# Designing a nanobody against an antibiotic biosynthesis monooxygenase

The target is an antibiotic biosynthesis monooxygenase from Leptolyngbyaceae.

Target sequence: MSDFHDCLTRKVAQVTIGEFKPGCFEQAQQLYHEAVSTYADGFDGAYLLRDGNSDRGMSIILWQSEAAKQANQNELHDTILQKMAPLFIERPQNHHYDVVSEIPGNPAKVKKKELAIA

Starting nanobody, numbered sequentially along the chain: QVQLQESGGGLVQAGGSLRLSCTYSGQTFSVGRVGWFRQAPGKERETVATILVHAGVTQYADAVKGRFTISRDNAKDTVYLEMNSLKPEDTAVYYCASGRPGRSLNEFDNWGQGTQVTVSS

Co-folded model of the target and the binder:
Amino acid sequence: MSDFHDCLTRKVAQVTIGEFKPGCFEQAQQLYHEAVSTYADGFDGAYLLRDGNSDRGMSIILWQSEAAKQANQNELHDTILQKMAPLFIERPQNHHYDVVSEIPGNPAKVKKKELAIA
Amino acid sequence: QVQLQESGGGLVQAGGSLRLSCTYSGQTFSVGRVGWFRQAPGKERETVATILVHAGVTQYADAVKGRFTISRDNAKDTVYLEMNSLKPEDTAVYYCASGRPGRSLNEFDNWGQGTQVTVSS
């Protein structure tokens, strides 16, 4: 069934919503970078969002498929997350989404420097 | 732009100890992890140990577990490799290298020039 197979091969997003203790956002951001570094094949990008200058944040991690997400589970990543956990005021909420539409952006064309100007 | 400088290499007898230092400078915000690597004559370069600069989490090659310790002093932008119980097969040029935040753990894009470690029988 094509719809069923399309759902199984769809990109997925893991969304984490939380609030850090006062003054801890920058430390959490650095640990976030290190946690994302553990990802390999099938990792499709990540966004760490901050609500203005507050301590509230959102992480969006994109995966090429659910299988890719599960293949990237690893003990080193979990160890880094354990170091991040005390920086939250309470347990963050985790949400899992299928990517049901993906619409590419329109990159700026003025002053194109995408060629290898080193 | 990140520059790395190794120091602390030399000649030591088997069973001895050395401490290598890797000091990094320039755009140090671009250093998310540091690794020590080694290359003996006629062999491929191999990973010895790595450390995540912020979490402090370490990984070691099987051949050096229990004998070598990687550590960092973030105030000095320096990573150390303490090498104990040295063996002649540890003889190599040792390199430090750094990888950018958020990049794969195996990706190292800035390298030092290397320091020679020679372990005599």

All structures and binding outcomes here are predicted by computation, not measured.

## 1. G102->N, R103->K and S104->L

This CDR3 variant is predicted to bind more weakly than the starting nanobody, which remains the current lead. In the lead, the backbones of G102 and R103 hydrogen-bond to target S37, G102 also bonds to the backbone of target H33, and S104 only grazes the surface. The variant cannot be placed reliably, and no single mutation can be blamed.

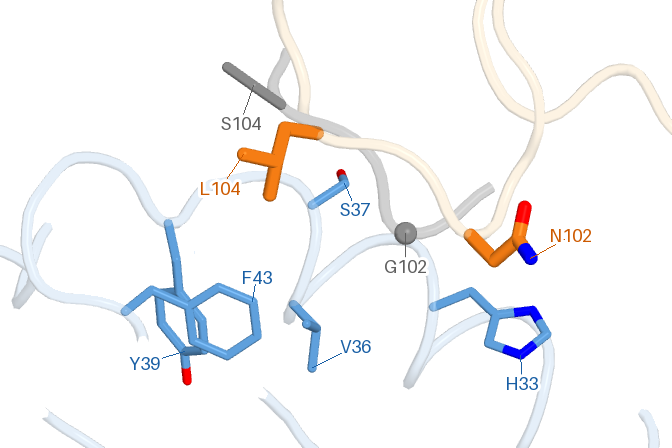
S104->L and G102->N near target H33, S37 and Y39, with old side chains gray, new ones orange and target residues blue. Only one of the repeated predictions is pictured each time, with dashes for its possible hydrogen bonds; the discussion ignores those that don't recur across predictions.

## 2. G102->Q

With G102->Q alone, predicted affinity falls below that of the current lead. Glutamine rests against target H33, but the glycine's backbone hydrogen bonds disappear. Binder R103 also loses its bond to target S37, and binder L105 stops packing on target S37 and T38. Glycine probably permits a close approach or backbone shape that larger residues disturb, so it stays.

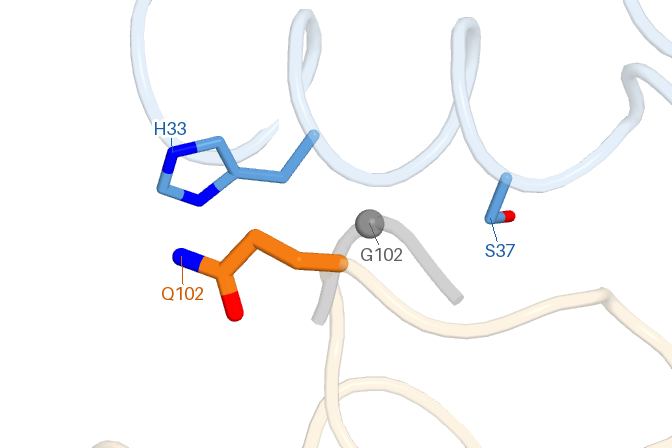
G102->Q beside target H33 and S37.

## 3. A55->P, G102->K and S104->N

The predicted result of these mutations is a large loss of binding, and they are dropped. In CDR2 of the lead, A55 lies against target I80 and K83 and makes a backbone hydrogen bond to target E34. No dependable binding mode emerges for the variant. Proline lacks the amide hydrogen for such a bond, though replacing G102 could also contribute.

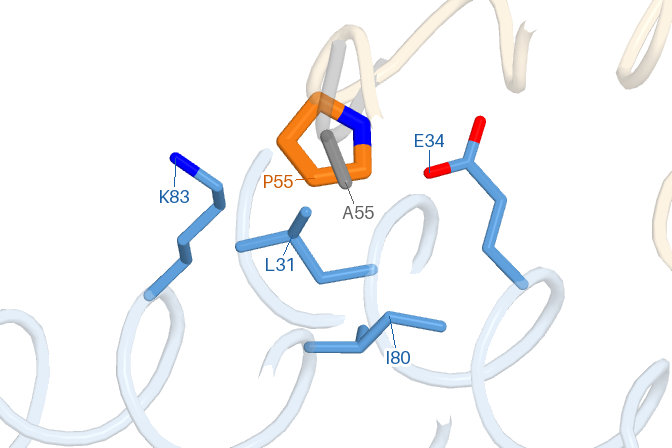
A55->P, overlaid on the earlier design's pose, near target L31, E34, I80 and K83.

## 4. H54->L, V57->Q and S104->L

If these mutations are made, binding is expected to be much poorer, so the lead stands. Binder H54 packs against target Q30 and E34 and hydrogen-bonds to Q30, while binder V57 lies on target L76 and K83. Leucine has no polar side-chain group, and glutamine puts one against a partly hydrophobic surface. Either mismatch might explain why the variant finds no convincing position.

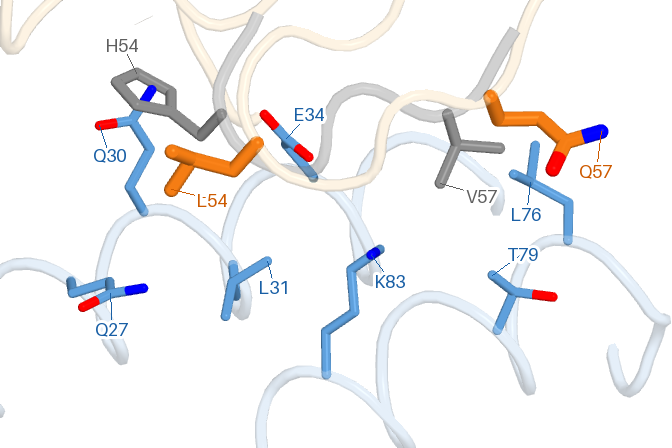
H54->L and V57->Q near target Q30, E34, L76 and K83.

## 5. V53->L and R100->I

This variant is predicted to bind on par with the current lead. Binder position 53 bonds to target E34 through its backbone, which leucine does just as valine did. R100 only brushes target S37, and isoleucine makes no lasting contact. Binder G102 and R103 lose their bonds to S37 at no evident cost. Neither mutation is kept.

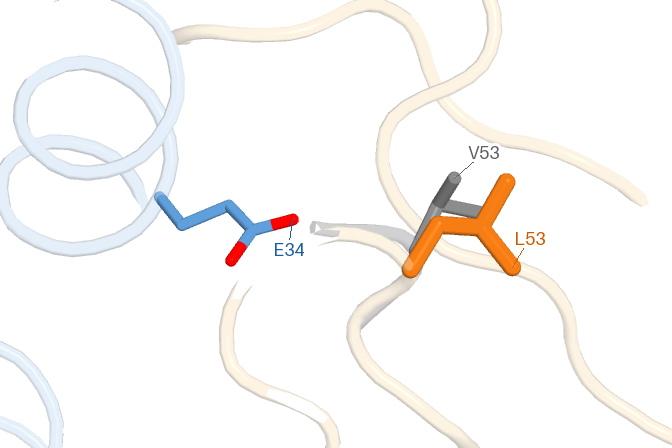
V53->L beside target E34.

## 6. G32->R

Predicted affinity diminishes with G32->R, and the lead is unchanged. This CDR1 glycine scarcely reaches target E34, whereas arginine hydrogen-bonds to target Q30 and H33 and packs against H33 and E34. However, binder P101 loses contact with H33, and binder G102 and R103 lose their bonds to target S37. The long side chain may make its contacts by displacing CDR3.

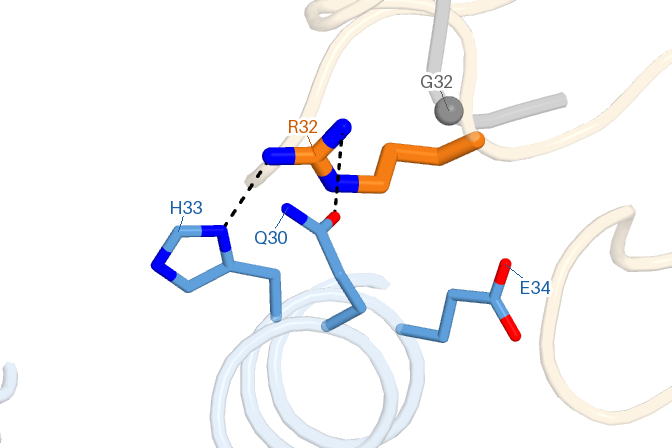
G32->R among target Q30, H33 and E34.

## 7. G32->N

The prediction for G32->N is a gain in binding, making this variant the current lead. Asparagine fills in against target E34 and hydrogen-bonds to target S37, while binder F29 gains contact with target Q29 and Q30. Binder G102, R103 and L105 give up backbone bonds to S37. A short amide may suit this polar site because it reaches S37 itself while leaving binder P101 against target H33.

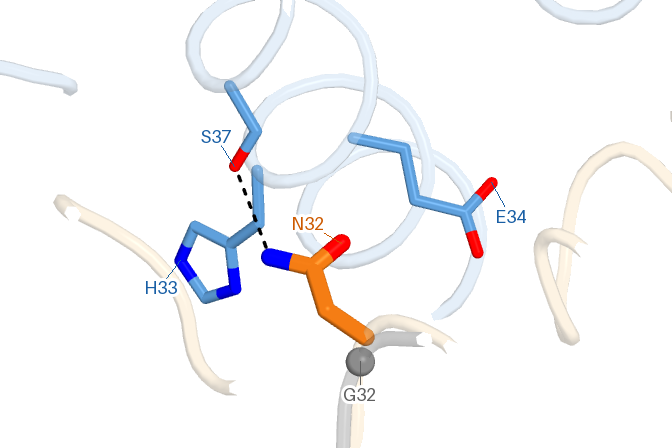
G32->N near target H33, E34 and S37.

## 8. N32->L, L52->Y and A55->L

With these mutations, binding is expected to be far poorer than in the current lead, and none is retained. The variant has no trustworthy pose. Leucine cannot reproduce the hydrogen bond from binder N32 to target S37. Binder L52 and A55, which both lie against target I80, become bulkier together, so crowding is another possible cause.

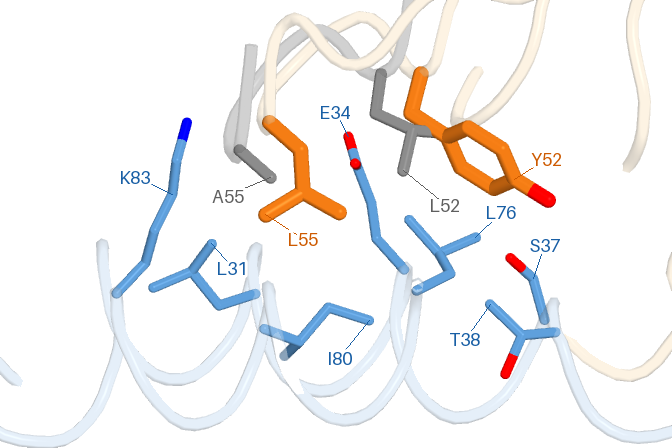
A55->L and L52->Y near target L31, E34, L76 and I80.

## 9. L52->F and L105->Y

This variant is predicted to bind more strongly than the current lead, which it replaces. Where L52 packed only on target I80, phenylalanine spans target E34, L76 and I80. Y105 keeps the leucine's contacts with target S37 and T38, reaches L76 and restores the backbone bond to S37. Binder V57 settles against target T79 and I80, although binder F29 loses contacts. The rings plausibly cover the hydrophobic helix surface more fully, but their contributions cannot be separated.

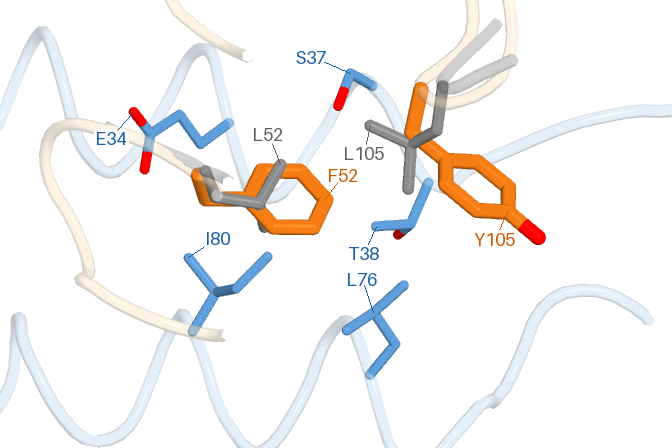
L52->F and L105->Y against target E34, S37, T38, L76 and I80.

## 10. A55->S, P101->I and S104->R

Predicted affinity improves with these mutations, and all are carried into the new lead. S55 gives up the alanine's packing on target I80 but keeps the backbone bond to target E34 and adds a side-chain bond, a natural role for a hydroxyl beside a carboxylate. I101 rests on target H33, as proline did. R104 reaches target A40, whereas serine only skimmed target S37. Any of these changes may contribute.

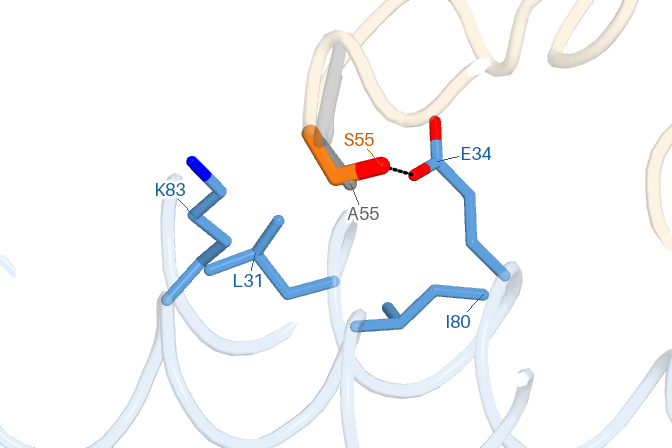
A55->S near target L31, E34, I80 and K83.

## 11. F52->L and S55->I

The prediction for this pair is a large loss against the current lead, so it is discarded. No reliable complex forms in the model. The mutations remove the ring spanning target E34, L76 and I80 and the hydroxyl bonded to E34. Since leucine at 52 was compatible with earlier leads, suspicion falls more on the branched, nonpolar isoleucine, though it is not tested alone.

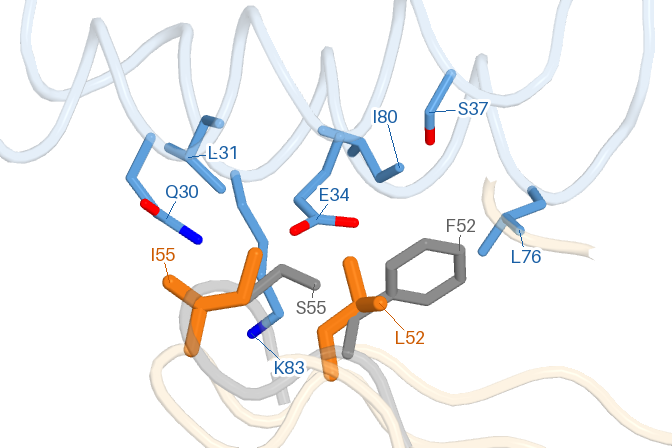
F52->L and S55->I near target E34, L76 and I80.

## 12. F52->I, R104->I and Y105->N

If these mutations are made, binding is expected to be much poorer, and the lead stays. Both aromatic rings that meet target L76 are removed, along with the arginine lying on target A40. The variant's placement is uncertain, but the smaller replacements would probably leave hydrophobic surface uncovered.

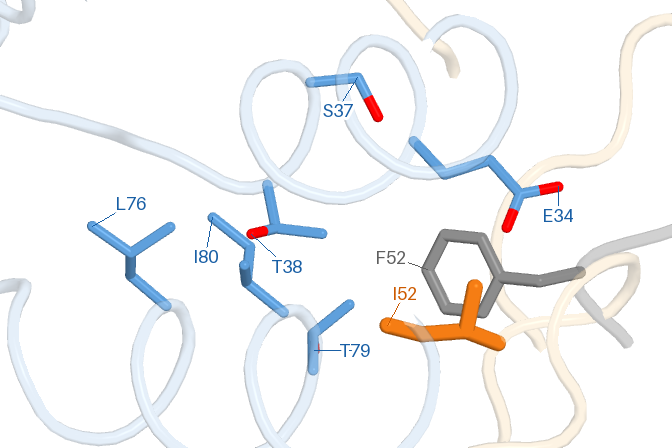
F52->I near target E34, L76 and I80.

## 13. N32->Q and S55->K

This variant is predicted to bind far more weakly than the current lead and is set aside. Binder N32 packs on target E34, and binder S55 hydrogen-bonds to it. Lysine might seem a good partner for that glutamate, yet no credible binding mode appears. Both replacements are longer and may not fit, and the lysine would also lie near the like charge of target K83.

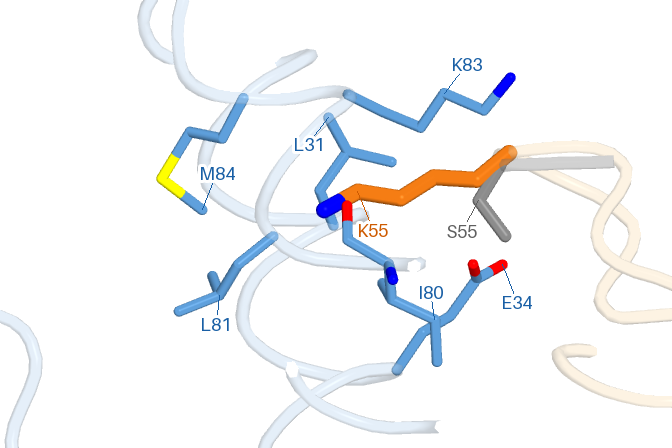
S55->K, overlaid on the earlier design's pose, near target E34, I80 and K83.

## 14. N32->G, F52->S and Q59->D

Predicted affinity drops sharply with these mutations, leaving the lead in place. Glycine and serine strip away side chains that pack on target E34 and, for F52, on target L76 and I80. Aspartate puts a charge where binder Q59 lies against L76. With no dependable pose, lost packing is a reasonable but unconfirmed explanation.

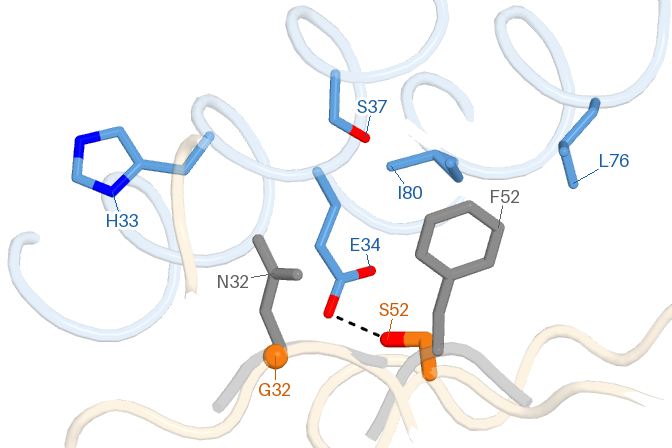
F52->S and N32->G near target E34, S37, L76 and I80.

## 15. V57->S, I101->P and R104->G

The prediction here is a large loss of binding, and the mutations are not kept. S57 only grazes target T79 and I80, where valine packed, and G104 loses the arginine's contact with target A40. P101 still meets target H33. Binder Y105 stops packing on target S37, and new contacts from binder F52 and S55 apparently fail to compensate. The result suggests that side-chain coverage at 57, 104 or both matters.

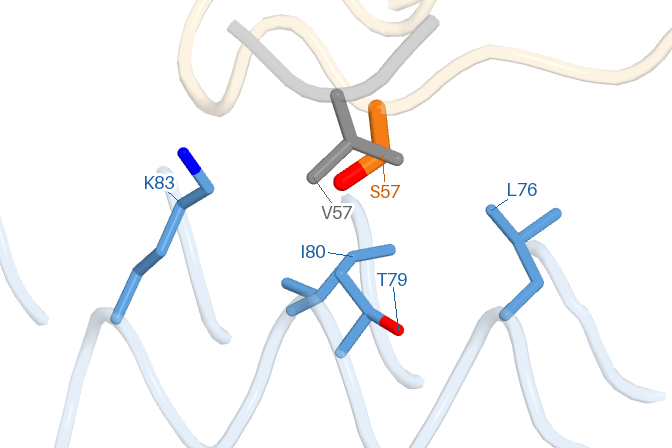
V57->S near target L76, T79, I80 and K83.

## 16. F52->E and V57->T

With this pair, binding is expected to be far poorer than in the current lead, and the variant cannot be positioned with confidence. Glutamate replaces a ring with a negative charge beside target E34, L76 and I80, which could cause repulsion and bury a charge. Threonine keeps the valine's shape but brings a hydroxyl toward target T79 and I80. Neither is adopted.

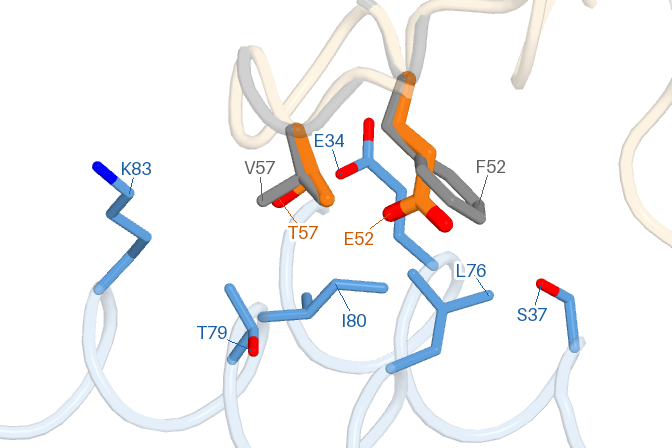
F52->E and V57->T, overlaid on the earlier design's pose, near target E34, L76, T79 and I80.

## The final design

The best design is variant 10, which carries G32->N, L52->F, A55->S, P101->I, S104->R and L105->Y. Its interface is modelled with confidence, and its predicted binding is far better than that of the starting nanobody.

Final sequence: QVQLQESGGGLVQAGGSLRLSCTYSGQTFSVNRVGWFRQAPGKERETVATIFVHSGVTQYADAVKGRFTISRDNAKDTVYLEMNSLKPEDTAVYYCASGRIGRRYNEFDNWGQGTQVTVSS

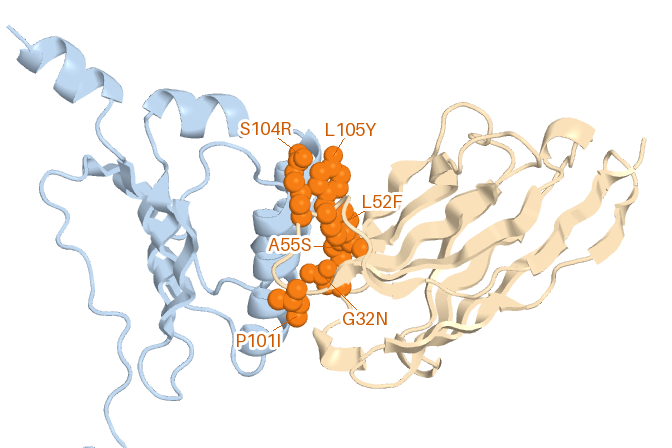
The final complex, with the target pale blue, the binder pale orange and side chains that differ from the start as orange spheres.

## What the predictions favor

Around target E34, the predictions favor compact polar side chains and backbone hydrogen bonds. Binder positions 53 to 55 supply the backbone bonds, S55 adds a hydroxyl, N32 packs alongside, and H54 also bonds to target Q30. Arginine at 32 fares worse despite its new contacts, and proline or large residues at 55 appear only in poorer variants.

On the helix bearing target L76, T79 and I80, they favor hydrophobic cover from binder F52, V57 and Y105, with Q59 also against L76. Small polar or charged replacements here accompany large predicted losses, although always in combination with other mutations.

Along target H33 to A40, they favor a CDR3 with I101 on H33, R104 on A40 and Y105 against S37 and T38, while binder position 102 is best left as glycine. Throughout, a larger side chain is best avoided where it costs its neighbors their fit.